Biochemist: A tyrosine sits in a loop of our target, amid leucines and glutamates. What is this protein, and what binder do we start with?

The target sequence is: MRWRVYVILLMTALLSGAEPISWYGDFDRALRVSRQSGRPMLVVLVERGCRPCGDLLRRLASDGELVATISERTIPILVTRENEDYPVELLYTLEYPTLFLLSPEETFLGEPVRGDVHLSVLRRLLEEELPHEGRLFGR

The starting minibinder, of 81 residues, is: SLEERIEELYEEVLELMVRLIERNAGKDREELERDLRIFRWFVSNYRRFKRKVEEGEDDEELEKDFLSFLKKMKEVYRELQ

Structure prediction before any mutation:
Amino acid sequence: MRWRVYVILLMTALLSGAEPISWYGDFDRALRVSRQSGRPMLVVLVERGCRPCGDLLRRLASDGELVATISERTIPILVTRENEDYPVELLYTLEYPTLFLLSPEETFLGEPVRGDVHLSVLRRLLEEELPHEGRLFGR
Amino acid sequence: SLEERIEELYEEVLELMVRLIERNAGKDREELERDLRIFRWFVSNYRRFKRKVEEGEDDEELEKDFLSFLKKMKEVYRELQ
């Protein structure tokens, strides 16, 4: 059972062609890493039983170029409303999922991306708000 | 003291949060998004100033920055009325 699960996960990664995003689950730790590295945080805020949240995360995991950009150019963090392990007042929203792009100083870069949106909206946010010196998508 | 003034800011942010929650019913999406953007701006700045004081950056430059923010916050808050 356990080795079959590992094989399945490995085969899935090979089919997608990209390493999975390593999500932080602790906002304070992610913020410290963000401040040390100068990379903004991409905060994905979900809630339990949220089908659009799961759908978004699956679509994201299948987009190898976007996964690479997120992993290399941001500090990715996944937090859940019910766990409240994030600053609730800072990341207040009435719609799930919501994606926030935060500078190391906790300023908001662009508008939050809310709801079951097309990945092109996230891609555009990253293109517009990430530093240009490191050419977003290699083109 | 600067620390006391920052805690006064926190109390004002909490008041704004309560008003935002109370006004949430019946708002159209665009009006709600504007209010949330302003609320997030207040919270973001409170957290920045609190963090800097906790890290020992309680100096004259930080106080000037805080006072400049308070002036802008007062202008924005008046427009929310």
């Amino acid at each position: 059972m356990r080795w079959r699960v590992y094989v399945i996960l490995l085969m899935t990664a090979l089919l997608s062609g990209a390493e999975p995003i390593s999500w932080y689950g602790d906002f304070d730790r992610a913020l410290r890493v963000s401040r040390q590295s100068g990379r903004p945080m991409l905060v994905v805020l979900v809630e339990r039983g949220c089908r659009p949240c799961g759908d978004l995360l699956r679509r994201l995991a299948s987009d190898g170029e976007l996964v690479a950009t997120i992993s290399e150019r941001t500090i990715p963090i996944l937090v859940t409303r019910e766990n409240e392990d994030y600053p609730v007042e800072l990341l207040y929203t009435l719609e799930y999922p919501t994606l926030f792009l935060l500078s190391p100083e906790e300023t908001f870069l662009g508008e939050p991306v809310r709801g079951d949106v097309h990945l092109s909206v996230l891609r555009r946010l990253l293109e517009e708000e990430l530093p240009h010196e490191g050419r977003l998508f290699g083109r | 003291s600067l620390e006391e003034r920052i805690e006064e800011l926190y109390e004002e942010v909490l008041e704004l949060m309560v008003r935002l929650i109370e006004r949430n019913a019946g708002k159209d999406r665009e009006e709600l998004e504007r209010d949330l953007r302003i609320f997030r701006w207040f919270v973001s700045n409170y957290r920045r100033f609190k963090r800097k004081v906790e890290e020992g950056e309680d100096d004259e430059e930080l106080e000037k920055d805080f006072l400049s923010f308070l002036k802008k916050m007062k202008e924005v808050y008046r427009e929310l009325q």

Structural biologist: The target is a thioredoxin family protein from Hydrogenimonas, possibly just one domain of it, and that tyrosine is its Tyr92. The binder lays its second helix across the site. Every structure and binding effect here is computed, and none is measured. Each step makes a substitution in the working design, meaning the best one so far.

Biochemist: What happens with R51M, in that second helix?

Structural biologist: It is predicted to weaken binding. The binder's Arg51 forms a salt bridge with the target's Glu106 while resting against the target's similarly charged Arg35. Methionine touches both and removes the repulsion, but gives up the bridge, which may be worth more. The binder's Arg40 also rearranges its contacts. Arginine stays.

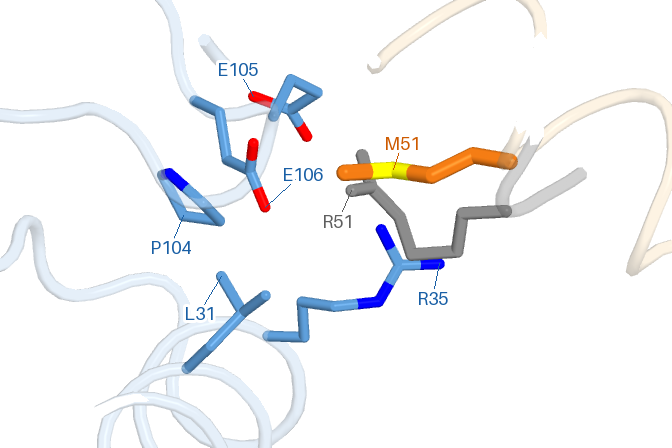
R51M near target Arg35 and Glu106, with the old side chain gray, the new one orange and the target's residues blue. Each close-up shows one of several predicted models, with close polar atoms joined by dashes; the text counts only contacts that most of the models share.

Biochemist: And reversing a charge with E33R?

Structural biologist: That variant is predicted to bind worse. The binder's Glu33 lies against the target's Arg114 in a salt bridge, and arginine turns this into a meeting of positive charges. Nearby, binder Arg29 and Leu32 lose target Glu95 and Leu94, respectively, so this end of the helix seems to loosen.

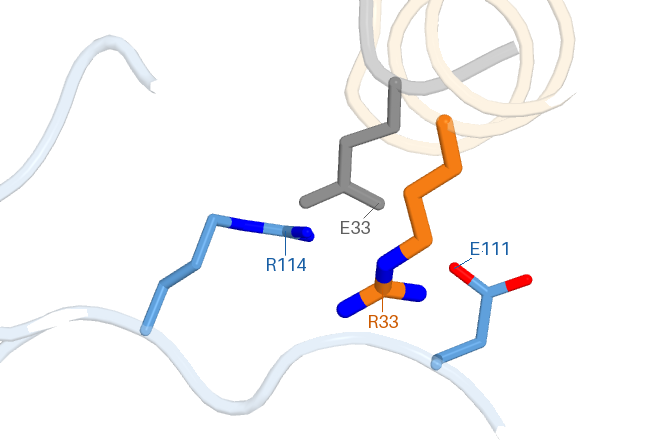
E33R, shown with target Glu111 and Arg114.

Biochemist: How about E33Q at the same position?

Structural biologist: It is predicted to diminish binding greatly, and no reliable arrangement of the complex emerges. Glutamine has roughly glutamate's shape but no charge to pair with the target's Arg114. Both substitutions suggest that the acid matters, so Glu33 stays, although charge alone cannot explain why glutamine fares worse than arginine.

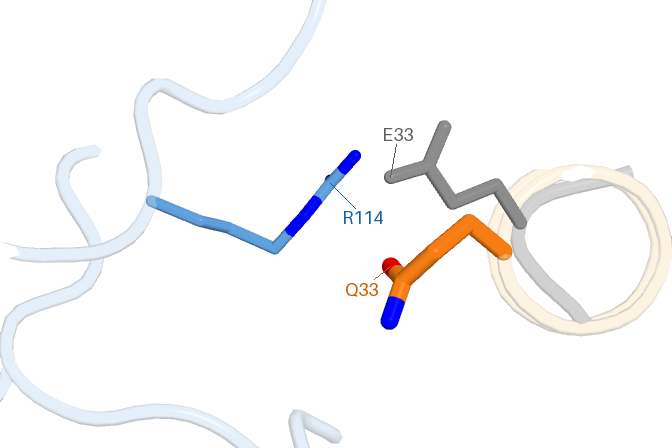
E33Q laid onto the earlier design's pose, beside target Arg114.

Biochemist: What does R40M do?

Structural biologist: The predicted binding is far worse, with the binder's placement left uncertain. Its Arg40, midway along the second helix, leans on the target's Phe100 and Phe108 and hydrogen-bonds to the backbone of Tyr92. Methionine offers a flexible, greasy chain, but presumably cannot replace the flat, hydrogen-bonding tip of arginine.

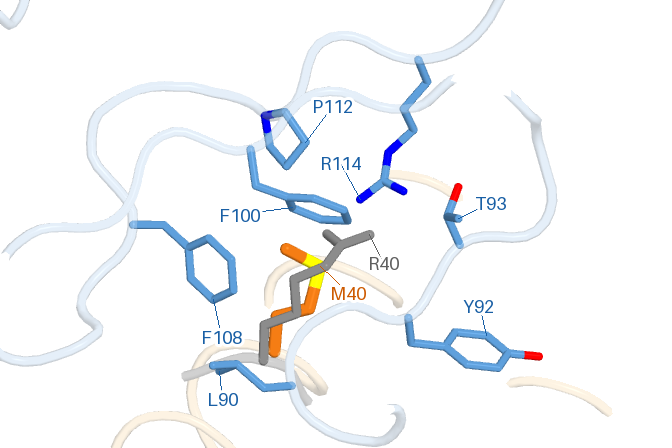
R40M among target Tyr92, Phe100 and Phe108.

Biochemist: One turn earlier, what about L36R?

Structural biologist: It is predicted to weaken binding sharply. The binder's Leu36 nestles against the target's Tyr92, whereas the variant has no dependable bound position. A long, charged side chain probably suits this nonpolar contact poorly, especially with the target's Arg114 in the vicinity.

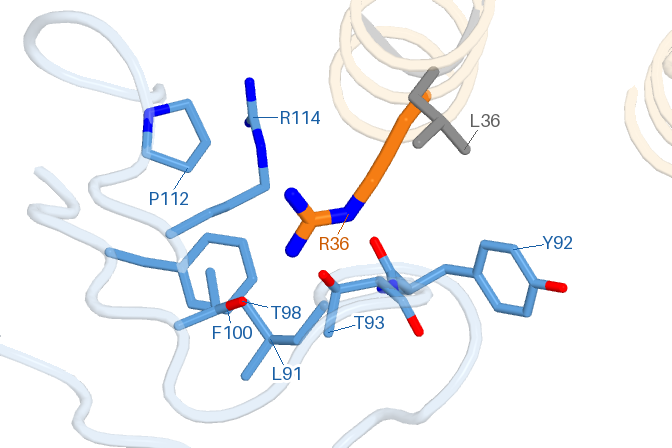
L36R laid onto the earlier design's pose, near target Tyr92, Phe100 and Arg114.

Biochemist: How does E55D fare?

Structural biologist: Predicted binding is about the same. The binder's Glu55, late in the second helix, forms a salt bridge with the target's Arg35. Aspartate is one carbon shorter and makes no lasting contact, which suggests that this outlying bridge contributes little. The working design keeps glutamate.

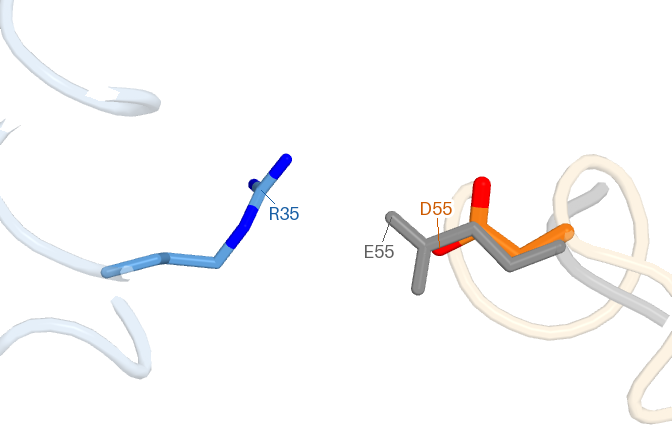
E55D, shown with target Arg35.

Biochemist: What about the charge reversal R37E?

Structural biologist: It is predicted to leave binding essentially unchanged. The binder's Arg37 pairs with the target's Glu111, while glutamate finds no regular partner. This bridge also looks dispensable, perhaps because water competes well for both charges. The substitution is not carried forward.

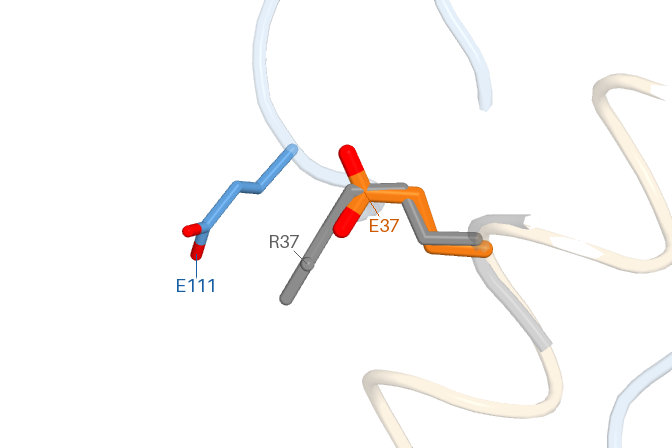
R37E, shown with target Glu111.

Biochemist: Back at position 36, what comes of L36P?

Structural biologist: The variant is predicted to bind far worse, and its position on the target is unresolved. Proline lacks leucine's reach toward the target's Tyr92, and it cannot donate the backbone hydrogen bond that a helix needs. Together with the arginine result, this points to a nonpolar, helix-friendly residue here.

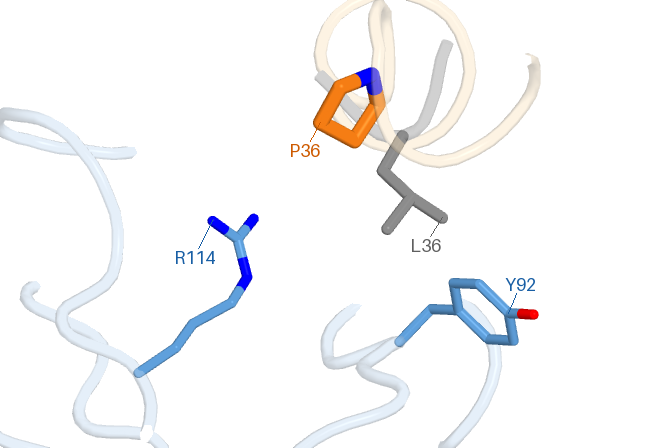
L36P near target Tyr92 and Arg114.

Biochemist: And R47N?

Structural biologist: It is predicted to diminish binding severely. The binder's Arg47 stretches across the target's Pro87 and Leu90 and forms a salt bridge with Glu106. Asparagine, short and neutral, probably manages neither job, though there is no trustworthy model of that complex to inspect.

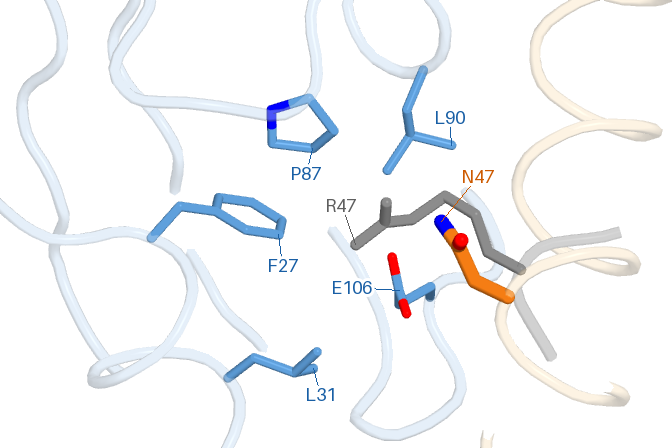
R47N laid onto the earlier design's pose, with target Pro87, Leu90 and Glu106.

Biochemist: What if that position takes a ring, with R47Y?

Structural biologist: That is predicted to bind worse than the working design. Tyrosine still covers the target's Pro87 and Leu90 but loses Glu106, and the binder's Arg40 lets go of target Tyr92 and Phe100. Bulk seems to do part of the job at position 47, which would explain the milder loss than with asparagine. Arginine supplies charge as well, and it stays.

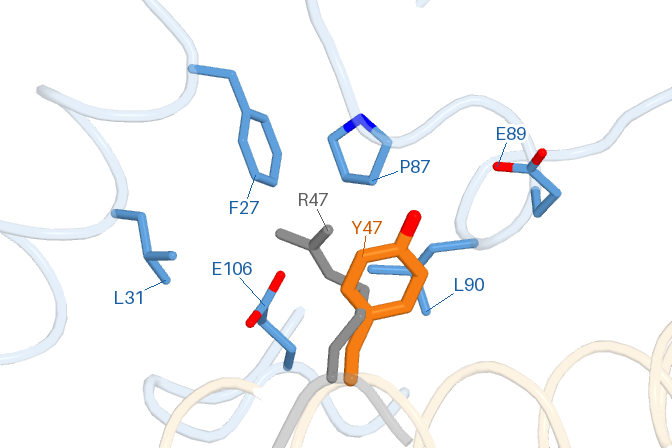
R47Y beside target Pro87, Leu90 and Glu106.

Biochemist: What is the effect of S44N?

Structural biologist: Binding is predicted to be much weaker. The binder's Ser44 hydrogen-bonds to the backbone of the target's Glu106. Asparagine instead presses on target Thr107 and Phe108 and bonds to the Phe108 backbone. The whole binder shifts, its Phe39 leaving target Glu89 and its Arg40 leaving target Tyr92 and Phe100. The larger side chain apparently makes its new contacts at the expense of the overall fit.

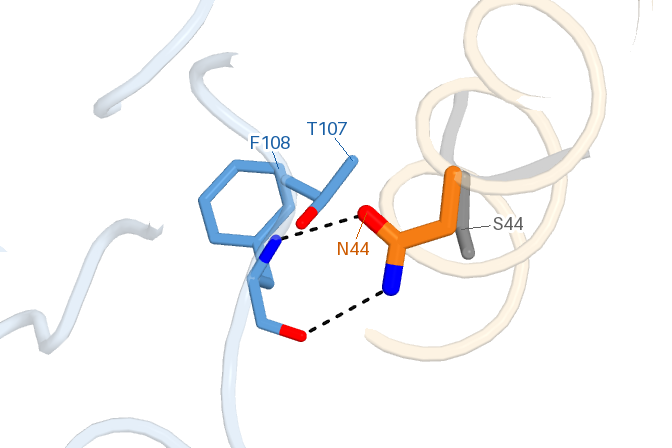
S44N near target Thr107 and Phe108, with the old binder laid onto the new pose.

Biochemist: How does W41E turn out?

Structural biologist: It is predicted to boost binding, and it joins the working design. The binder's Trp41, in the second helix, has no consistent contact with the target, and glutamate only grazes the target's Phe108. The gains appear elsewhere: binder Arg40 reaches target Pro112, and binder Arg48 settles against target Glu105 and Thr107. An acid may help position the neighboring arginines, or suit a watery location better than tryptophan does, but both are inferences.

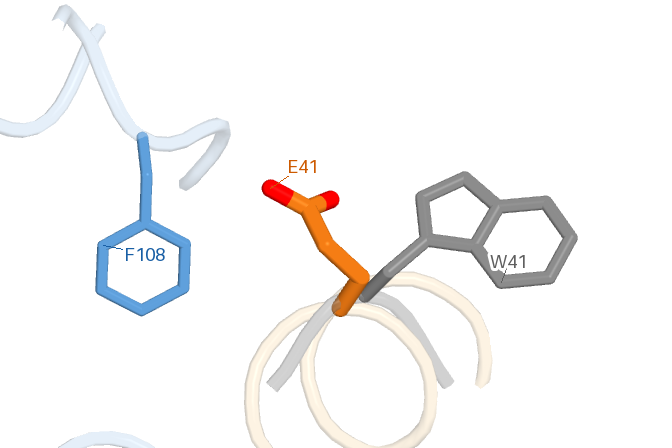
W41E, shown with target Phe108.

Biochemist: From that design, what does R40Y do?

Structural biologist: It is predicted to weaken binding greatly, leaving no convincing docked structure. In the working design, Arg40 lies against the target's Phe100, Phe108 and Pro112, close to the like charge of Arg114. Tyrosine would remove that repulsion, but so would methionine, and both fare badly. The site seems to need arginine's particular reach and polar tip.

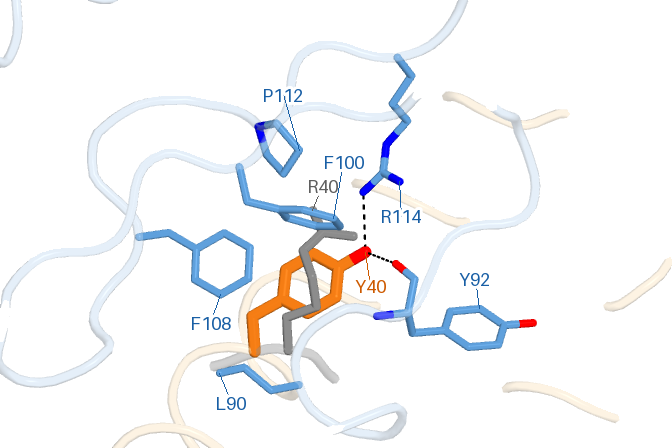
R40Y among target Phe100, Phe108, Pro112 and Arg114.

Biochemist: And E41F?

Structural biologist: This one is predicted to bind far worse. Phenylalanine gives up glutamate's faint touch on the target's Phe108 and finds no stable replacement. Binder Arg40 loses target Phe100, and binder Arg48 loses target Thr107. That fits the idea that position 41 acts through its neighbors.

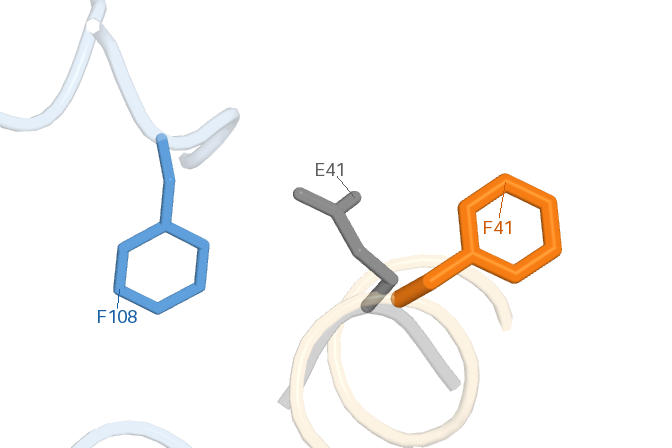
E41F, shown with target Phe108.

Biochemist: What about a flexible side chain there, with E41M?

Structural biologist: It too is predicted to diminish binding greatly. The binder moves, methionine just brushes the target's Pro20, Ile21 and Trp23, and binder Arg40 again loses target Phe100. Tryptophan, phenylalanine and methionine all trail glutamate, so large hydrophobic residues appear unsuited to this position. Glu41 stays.

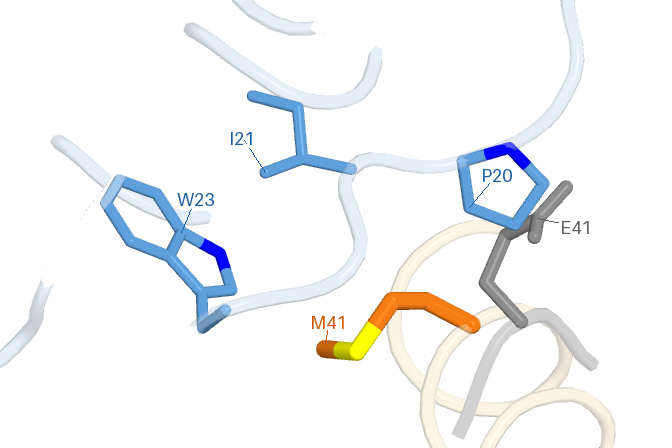
E41M near target Pro20, Ile21 and Trp23, with the old binder laid onto the new pose.

Biochemist: Over in the first helix, what happens with V18Y?

Structural biologist: It is predicted to strengthen binding, and the working design now carries it along with W41E. The binder's Val18 makes no sustained contact, whereas tyrosine reaches the target's Tyr92. The larger ring plausibly lets the first helix help enclose that residue. Binder Arg40 also moves onto target Leu90 and Leu91, away from Pro112 and the positive Arg114, which may contribute.

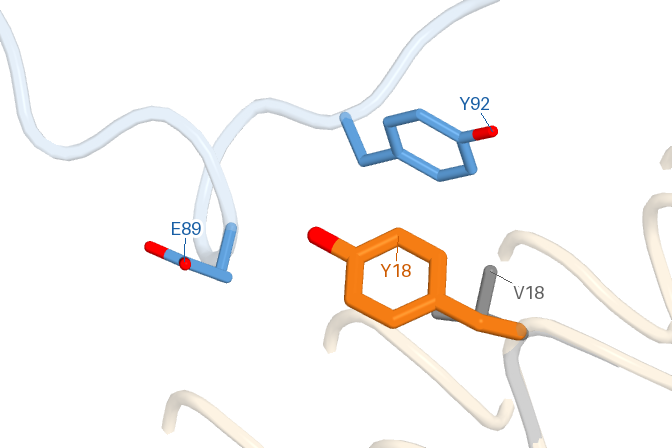
V18Y beside target Glu89 and Tyr92.

Biochemist: What does A25V change?

Structural biologist: It is predicted to make no appreciable difference to binding. Position 25 lies in a binder loop, where neither alanine nor valine steadily engages the target, so the extra bulk probably has nothing to rest on. Alanine is retained.

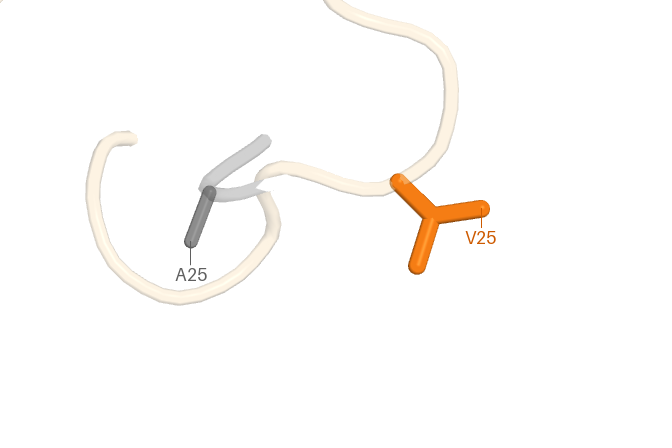
A25V with the old binder laid onto the new pose and no target residue close enough to draw.

Biochemist: And R37K?

Structural biologist: The lysine variant is predicted to bind worse, so Arg37 stays. Both side chains form a salt bridge with the target's Glu111, while in an earlier step glutamate loses that bridge at no evident cost. The contacts do not explain this result.

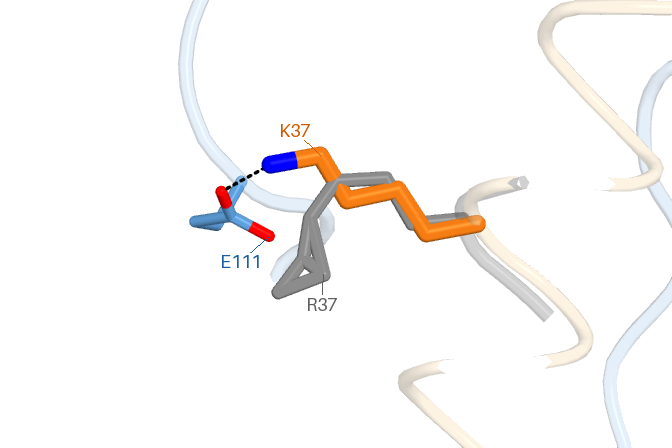
R37K, shown with target Glu111.

Biochemist: Which design comes out best overall?

Structural biologist: The one carrying V18Y and W41E. It is predicted to bind far better than the starting design, and its interface is modelled with confidence.

Its sequence is: SLEERIEELYEEVLELMYRLIERNAGKDREELERDLRIFREFVSNYRRFKRKVEEGEDDEELEKDFLSFLKKMKEVYRELQ

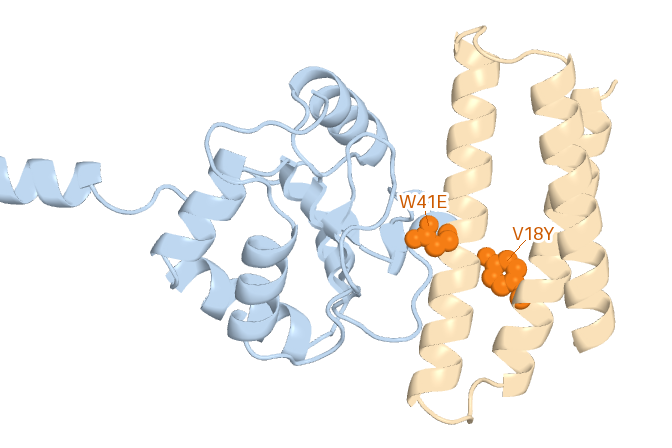
The whole final complex, with the target pale blue, the binder pale orange and the side chains from V18Y and W41E as orange spheres.

Biochemist: So what does this target want from a binder?

Structural biologist: The predictions favor surrounding the target's Tyr92 with aromatic and aliphatic side chains, here the binder's Tyr18, Ile21, Leu36 and Phe39, although only positions 18 and 36 are probed by substitution. They favor arginine at binder positions 40 and 47, where it combines nonpolar packing with a polar link, to the target's Tyr92 backbone and Glu106 respectively. They also favor a small hydrogen-bonding serine at 44, glutamate at 33 facing the target's Arg114, arginine at 51 for the target's Glu106, and glutamate at 41 despite its minimal contact.

The salt bridges from binder positions 37 and 55 look expendable, though lysine at 37 is disfavored. The predictions argue against arginine or proline at 36, large hydrophobic residues at 41, the bulkier asparagine at 44, and giving up the existing charge at 33, 40, 47 or 51.